Student: A loop lysine stands out on this target, a Campylobacter DUF1566 domain-containing protein. How does the antibody Fv meet it?

Target sequence: MKKFIFLAAFCALLNAAEITPQCQRDDAKEVVVCSDKKLGNLMWQDGAKIAEATFEQAKDYCENLNFAGYAGWRLPSKAEILSIADKSRYEPAIKREFKYIAGVGASYWSGDKFEGDKNRAWIVVFKRGGDNWSELDKQNFVRCARDHQ

Starting heavy and light chains: VH: DVQLQESGPSLVKPSQTLSLTCSVTGDSITSGLWSWIRKFPGNRLEYMGFVDYSGKAYYNPSLKSRISITRDTSKNQYYLDLNSVTTEDTATYYCANDYDGYWGQGTLVTVSA VL: DIVLTQSPATLSVTPGNSVSLSCRASQSISFLLHWYQQKSHESPRLLIKYTSGLVSGIPSRFSGSGSGTDFTLSINSVETEDFGMYFCQQVLDDIDTFGGGTKLEIK

Predicted starting complex, target first:
């Protein structure tokens, strides 16, 4: 086994993996597939029309969604929706593979309720890609996700 | 605030192309969704289609062979072309911003010989 | 095609009384319904987004409710400026559809 060739091949493999986009958009299906070391592969809804909903409406919307020929959609966890934020960008701070955002300061639901208050759940605001809280009866935007492969 | 204004002919002959312009001020048409909607005599509303921030257009299937929605970002305008019109295309035509629900004042277009 | 049926076609009311306007969808649209008001010689005005979201600047006497196929616009204590046409709009599909409207008129 050639140590120099192995090291060069290993470095090239690592560099190629780090250079390749973590997200890819399928324009025909209007979805984005993102890979994350901790979260795995997720498919994201990225259609032109973006719904606003209360927390329970958003949860039911995603769970009953048939989109791009797929079922099994859900609200993303807080960690999952934060993973599509891009803090190197500003207004909007979302990964460039996403075509649609409901507005610069738009707030998006996660499926994670706030531990200290049952009337609140986590949101993400893509102005700067940060998290916040919202009351369950407020309307926030919905971006459904599903496990992919 | 966002303002939309329709402009174009008020009278079009059958078989011709109806061409309208929507002029937008107060926001860029590269932000949001920009639609054409018409109201027939008798108060029936029909969503004709929209253009998204990237310039991709989406059309009502009932009009798909006849409709074109385009834009000019340098003028902050978007356009409706409706080919092969008949008297049944007589309506008030509105341009609108879908996200914020702002509509233009509307322009009546009559199709008659 | 998703058909929206509004009822009644005309609703006569004395100012100060409350009314409810109905919009029914031919299939489930979840909560994806908007309400518009259109007065004579004016453009449509968005009142309610996504079933129940009151638009900024719209008086709190307007409210929306429902889900699935049955939706209601409620006006508590109707005022004289509220008379006109009311339309529902489904936004489930990329291409929307509208109800036939309810005319709210003075009794």
């Amino acid at each position: 086994m050639k140590k120099f060739i192995f090291l060069a091949a290993f470095c090239a493999l690592l560099n190629a993996a780090e250079i390749t986009p973590q997200c890819q958009r399928d324009d025909a299906k209007e979805v984005v597939v993102c890979s994350d070391k901790k979260l795995g592969n997720l498919m994201w809804q990225d259609g032109a029309k973006i719904a606003e909903a209360t927390f329970e409406q958003a949860k039911d919307y995603c769970e009953n969604l048939n989109f791009a020929g797929y079922a099994g959609w859900r609200l993303p966890s807080k960690a999952e929706i934060l993973s599509i934020a891009d803090k190197s960008r500003y207004e909007p701070a979302i990964k460039r593979e996403f075509k649609y955002i409901a507005g610069v300061g738009a707030s998006y639901w996660s499926g994670d309720k706030f531990e200290g208050d049952k009337n609140r759940a986590w949101i993400v605001v893509f102005k700067r890609g940060g998290d916040n809280w919202s009351e369950l009866d407020k309307q926030n935007f919905v971006r459904c996700a599903r496990d992919h492969q | 605030d966002v303002q939309l204004q329709e402009s174009g002919p008020s009278l079009v002959k059958p078989s011709q192309t109806l061409s309208l312009t929507c002029s937008v001020t107060g926001d860029s048409i590269t932000s949001g969704l920009w639609s054409w909607i018409r109201k027939f005599p008798g108060n029936r509303l029909e969503y004709m289609g929209f253009v998204d921030y990237s310039g991709k257009a989406y059309y009502n299937p009932s009009l798909k062979s006849r409709i074109s929605i385009t834009r000019d970002t340098s003028k902050n305008q978007y356009y409706l072309d409706l080919n092969s019109v008949t008297t049944e295309d007589t309506a008030t035509y509105y341009c609108a911003n879908d996200y914020d629900g702002y509509w233009g004042q509307g322009t009546l277009v009559t199709v008659s010989a | 095609d998703i058909v929206l049926t509004q009822s009644p076609a005309t609703l006569s009311v004395t100012p100060g009384n409350s009314v409810s306007l109905s919009c029914r969808a031919s299939q489930s649209i979840s909560f994806l319904l908007h309400w518009y008001q259109q007065k004579s010689h004016e453009s449509p005005r968005l009142l309610i987004k996504y079933t129940s979201g009151l638009v900024s600047g719209i008086p709190s006497r307007f409210s929306g409710s429902g889900s699935g196929t049955d939706f209601t616009l409620s006006i508590n204590s109707v005022e004289t400026e509220d008379f006109g046409m009311y339309f529902c709009q489904q936004v489930l599909d990329d291409i929307d559809t509208f109800g036939g409207g309810t005319k709210l008129e003075i009794k």

Tutor: That is target K49, numbering sequentially along each chain. It lies against heavy L33 and F50 and forms salt bridges with heavy D98 and light D96. All structures and binding effects here are calculated, and only experiments could confirm them.

Student: Light G53 grazes target Q139. What does G to S at position 53 do?

Tutor: The variant is predicted to bind much more weakly, with no reliable pose. There may be little room for a side chain here.

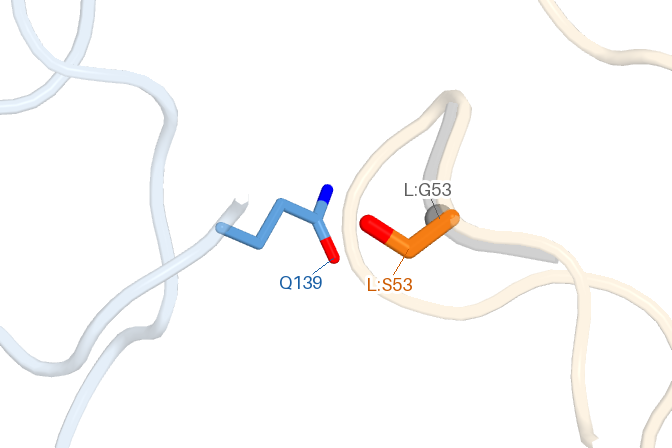
Light G to S at position 53, overlaid on the parent pose near target Q139, with old side chains gray, new ones orange and target residues blue. Throughout, dashed lines are the polar contacts of just the one model drawn; the text follows the consensus of the predictions, so the two can differ.

Student: Heavy F50 rests against target A48 and K49. What about F to E at position 50?

Tutor: The calculation strongly disfavors it and cannot place the antibody dependably. A possible charge pair with the lysine apparently cannot replace the ring's packing.

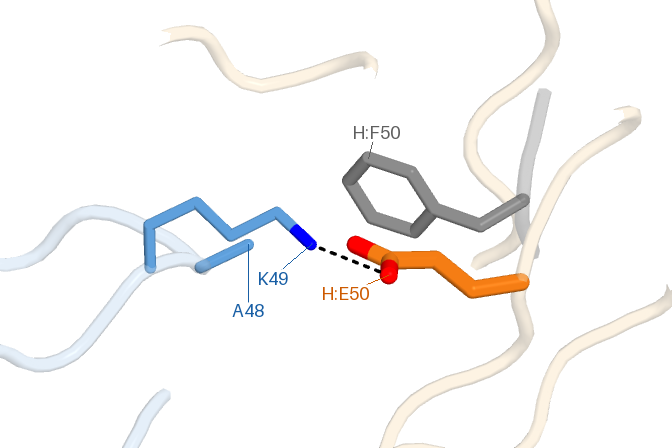
Heavy F to E at position 50, with target A48 and K49.

Student: Heavy D52 and Y58 hydrogen-bond to target Y100, Y58 also to target E30, and heavy D98 pairs with target K49. Suppose we combine D to Y at position 52, Y to A at position 58 and D to S at position 98?

Tutor: That is predicted to be highly deleterious, leaving the pose uncertain. Losing several polar contacts probably hurts, but no single change can be blamed.

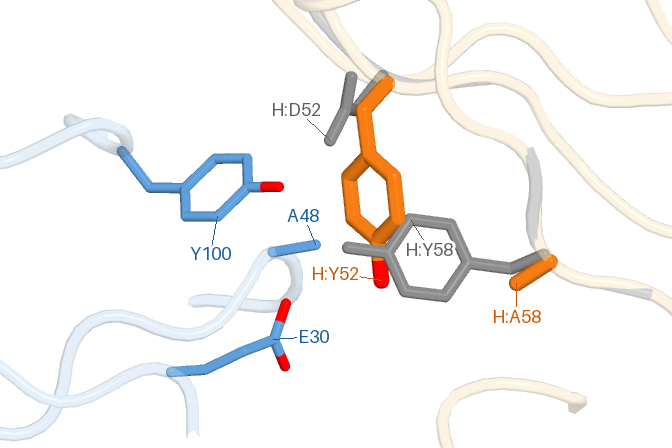
Heavy D to Y at position 52 and Y to A at position 58, overlaid on the parent pose near target E30, A48 and Y100.

Student: Light L32 touches target Y61, and light K49 pairs with target E52. What about light L to I at position 32 and K to F at position 49, plus heavy D to F at position 52, beside target Y100?

Tutor: Predicted binding is far weaker, without a trustworthy pose. The phenylalanines cannot supply the old salt bridge or side-chain hydrogen bond, which may explain it.

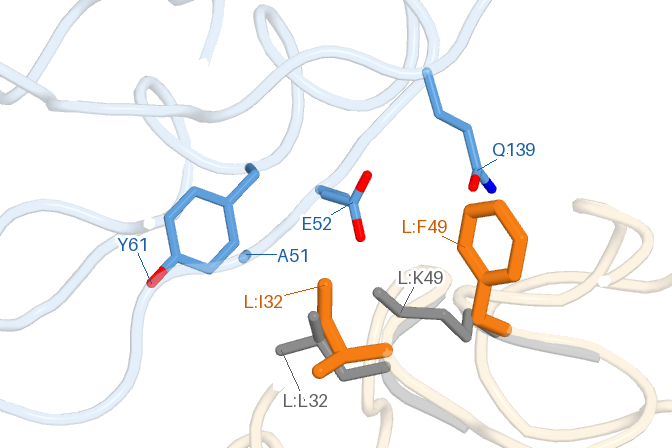
Light K to F at position 49 and L to I at position 32, overlaid on the parent pose near target E52 and Y61.

Student: Heavy L33 contacts target A48 and K49. And L to Q at position 33?

Tutor: It is heavily disfavored by the calculation, and no clear pose emerges. A polar amide probably suits the alanine and the lysine's hydrocarbon stem poorly.

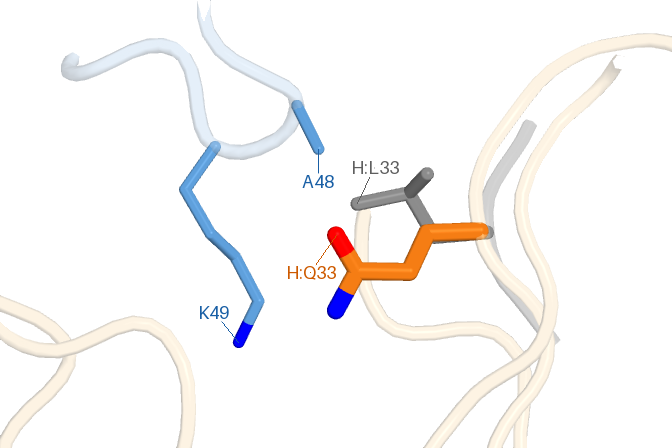
Heavy L to Q at position 33, overlaid on the parent pose near target A48 and K49.

Student: Heavy S54 has no consistent target contact. What happens with S to I at position 54?

Tutor: This variant is predicted to bind more tightly and becomes the parent sequence. Isoleucine settles against target K99 and Y100. That nonpolar contact seems to outweigh losing heavy Y58's hydrogen bond to target Y100 and heavy D98's salt bridge.

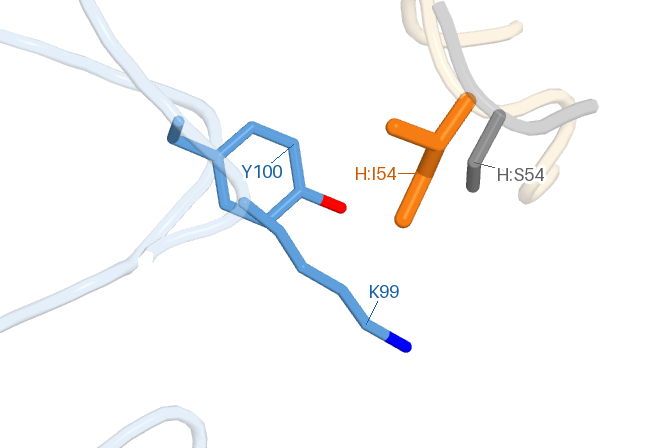
Heavy S to I at position 54, with target K99 and Y100.

Student: Heavy Y99 hydrogen-bonds to target A48's backbone. How does Y to W at position 99 fare?

Tutor: It is predicted to be neutral, so the parent sequence stays. Tryptophan lacks that bond but lies against target A102, perhaps compensating.

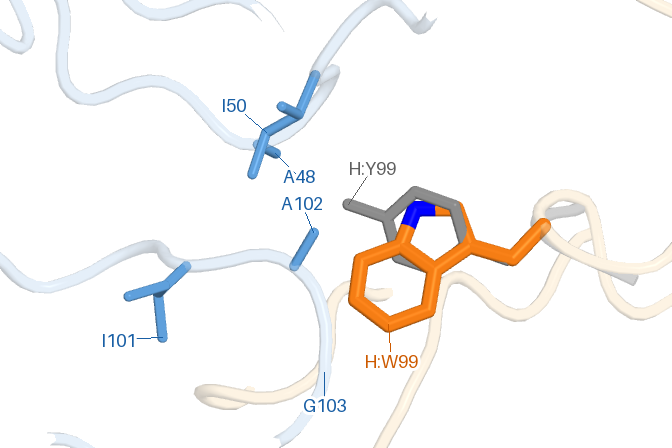
Heavy Y to W at position 99, with target A48 and A102.

Student: Heavy D52, Y53 and I54 all touch target Y100, and Y53 bonds to target I101's backbone. What about D to E at position 52, Y to F at position 53 and I to V at position 54?

Tutor: Together they are predicted to weaken binding greatly. The hydrogen bonds from positions 52 and 53 disappear, valine only skims target K99 and Y100, and heavy K56 loses a salt bridge with target E30. Exact reach and polar tips seem important here.

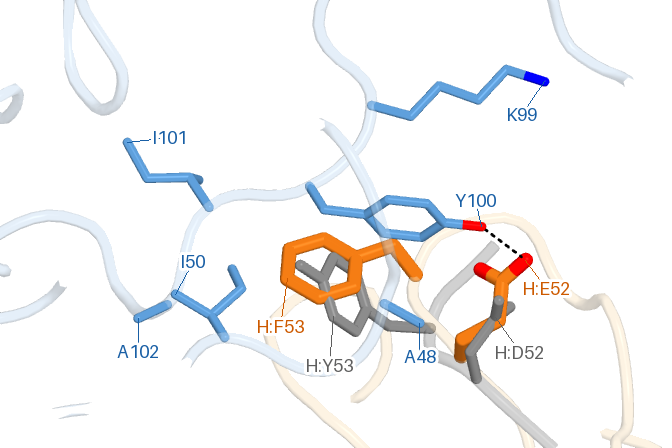
Heavy Y to F at position 53 and D to E at position 52, with target Y100 and I101.

Student: Heavy F50 now leans on target K49. What of F to I at position 50?

Tutor: The calculation disfavors it. Isoleucine makes no lasting contact, and heavy L33 also loses the lysine. As with glutamate, the missing flat ring is the likely cause.

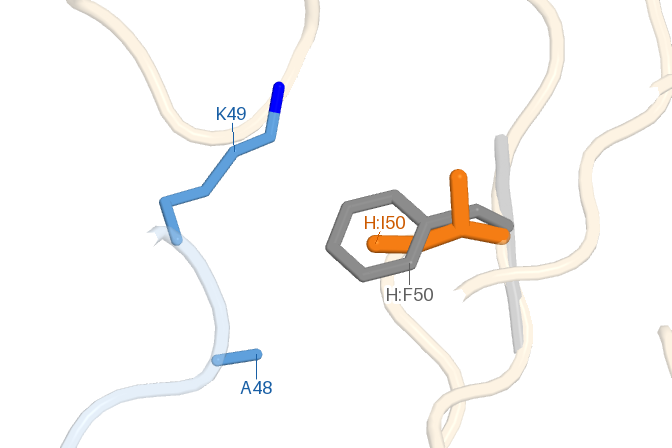
Heavy F to I at position 50, with target A48 and K49.

Student: Heavy Y53 touches target Y100 and bonds to target I101's backbone. And Y to Q at position 53?

Tutor: Predicted binding is much tighter, making this the parent sequence. Glutamine keeps both interactions, so the contacts alone do not explain the gain.

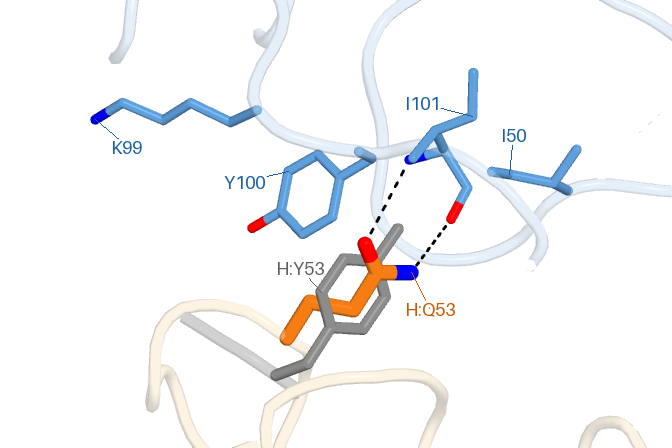
Heavy Y to Q at position 53, with target Y100 and I101.

Student: Heavy D52 sits against target A48 and hydrogen-bonds to target Y100. What follows from D to I at position 52?

Tutor: A large loss in predicted binding, with the pose unresolved. Every variant replacing this aspartate fares badly, even the one with glutamate, suggesting a need for a short hydrogen-bond acceptor.

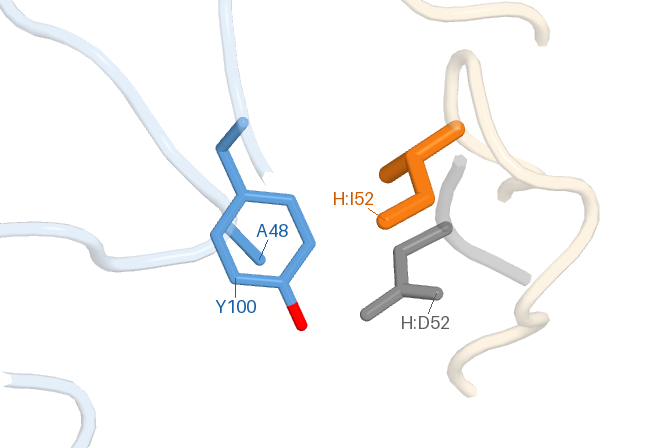
Heavy D to I at position 52, with target A48 and Y100.

Student: Heavy Y99 and light Y50 bond to the backbones of target A48 and I50 respectively, while light S52 brushes target Q57 and Q139. What about heavy Y to W at position 99, with light Y to F at position 50 and S to G at position 52?

Tutor: The combination is predicted to be beneficial and becomes the parent sequence. Both tyrosine side-chain bonds go, but heavy W99 still meets target A102, and light F50 target A51 and E52. Light G52 just reaches target Q139. The contacts offer no clear cause; tryptophan alone is neutral in an earlier parent, hinting that the light changes contribute.

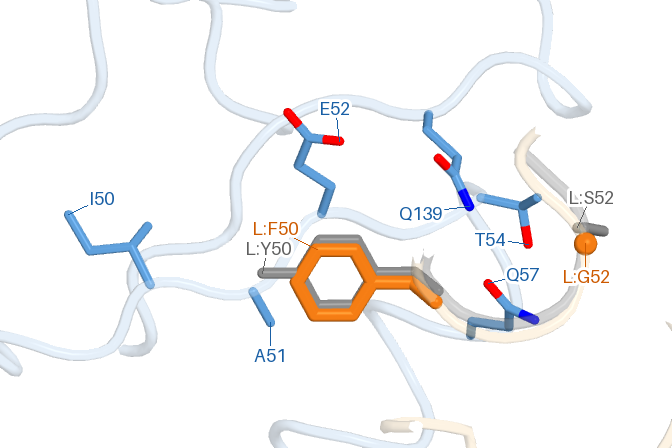
Light Y to F at position 50 and S to G at position 52, with target I50, A51, E52 and Q139.

Student: Light G53 still grazes target Q139. What does G to S at position 53 do in this parent sequence?

Tutor: The variant is predicted to bind more weakly. Serine hydrogen-bonds to target Q139 and some packing appears elsewhere, but the backbones of light K49 and F50 lose their bonds to Q139. Glycine may leave room for those.

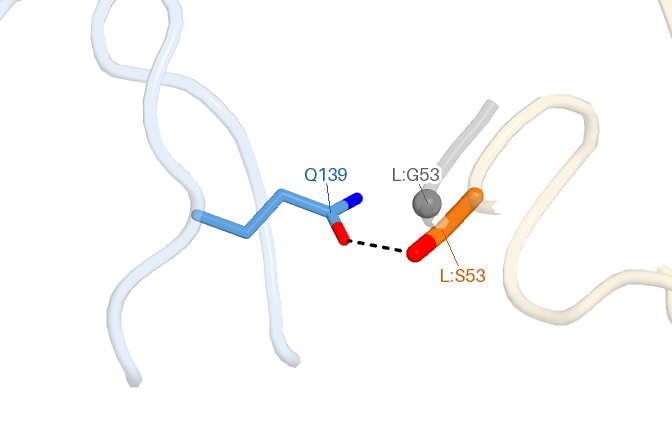
Light G to S at position 53, with target Q139.

Student: Light F31 covers target A53, Q57 and Y61, light L32 skims target A51 and Y61, and heavy Q53 meets target Y100 and I101. Suppose we make light F to I at position 31 and L to F at position 32, with heavy Q to Y at position 53?

Tutor: The calculation strongly disfavors that. Light I31 misses target Y61, although light F32 packs against it and target A51. Heavy D52 loses target A48, and light K49 its bond to target Q139. Heavy Y53 keeps the same contacts, but undoing the glutamine gain probably contributes.

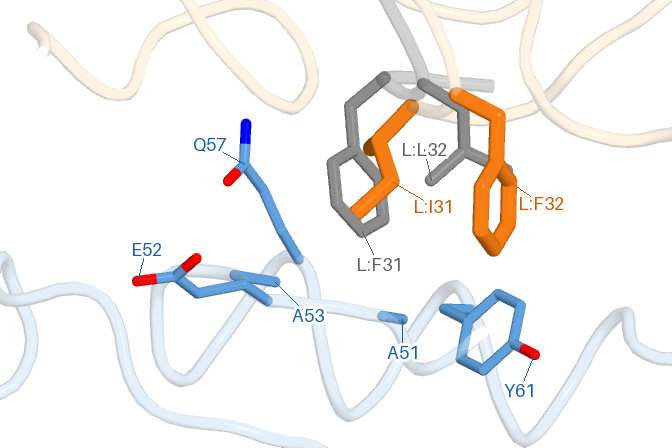
Light F to I at position 31 and L to F at position 32, with target A51, A53, Q57 and Y61.

Student: Light D93 bonds through its backbone to target K49. And D to R at position 93?

Tutor: Predicted binding is about unchanged, and the parent sequence stays. The bond survives the charge reversal, presumably because it needs no particular side chain.

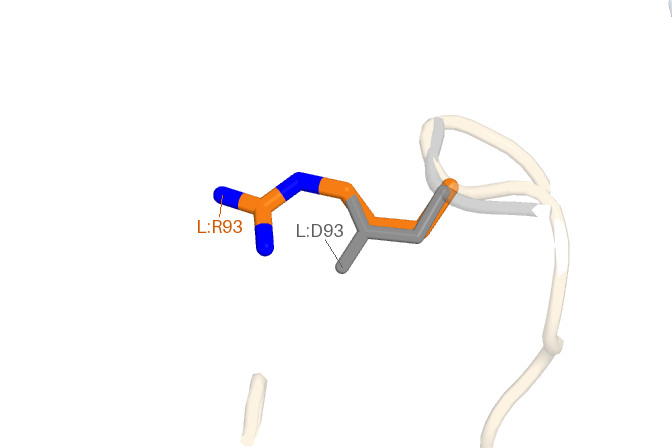
Light D to R at position 93, with no target residue near enough to draw.

Student: Heavy L33 still touches target A48 and K49. How about L to Y at position 33?

Tutor: That is predicted to be deleterious. Tyrosine keeps target K49 but loses A48, and light D93's bond to the lysine goes. Considering glutamine too, this spot seems to prefer a compact, nonpolar side chain.

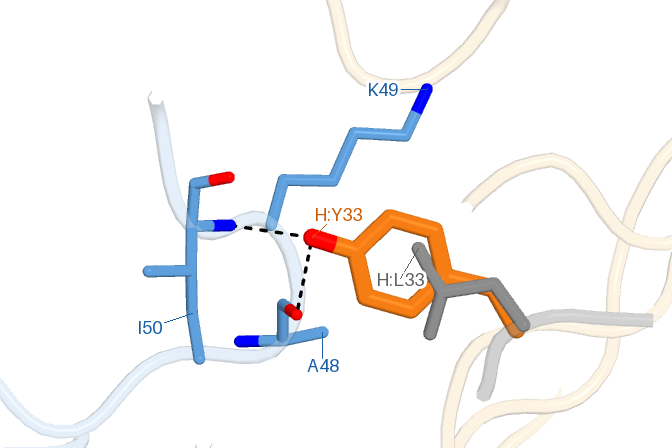
Heavy L to Y at position 33, with target A48, K49 and I50.

Student: Which design comes out best?

Tutor: The one carrying heavy Q53, I54 and W99 with light F50 and G52. It is predicted to bind much more tightly than the start, with a confidently modelled interface.

Its sequences: VH: DVQLQESGPSLVKPSQTLSLTCSVTGDSITSGLWSWIRKFPGNRLEYMGFVDQIGKAYYNPSLKSRISITRDTSKNQYYLDLNSVTTEDTATYYCANDWDGYWGQGTLVTVSA VL: DIVLTQSPATLSVTPGNSVSLSCRASQSISFLLHWYQQKSHESPRLLIKFTGGLVSGIPSRFSGSGSGTDFTLSINSVETEDFGMYFCQQVLDDIDTFGGGTKLEIK

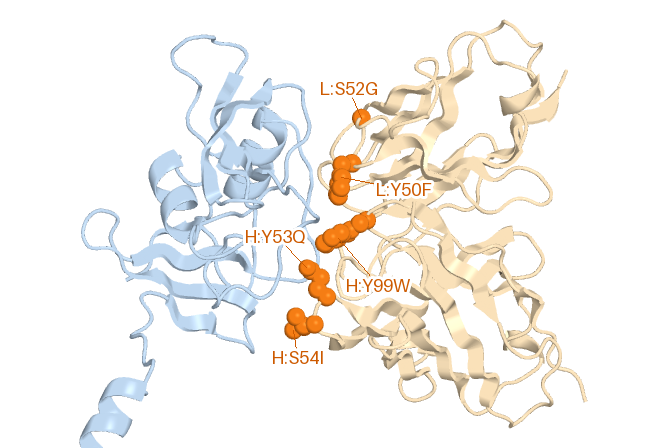
The final complex, with the target pale blue, the binder pale orange and side chains differing from the start as orange spheres.

Student: So what does this target want from a binder?

Tutor: The predictions favor surrounding target K49 with leucine at heavy 33 and phenylalanine at heavy 50, while light D96 supplies the opposite charge. Around target Y100, they favor aspartate at heavy 52, glutamine at heavy 53 and nonpolar isoleucine at heavy 54.

The favored design also pairs heavy K56 and Y58 with target E30 and light K49 with target E52, and lays the rings of light F31 and F50 against target Y61 and A51 respectively, though no variant isolates those roles. Heavy 99 accepts tyrosine or tryptophan, and light 93 either charge. The calculations argue against adding a side chain at light G53, replacing heavy D52, removing heavy F50's ring, or making heavy L33 polar or bulky.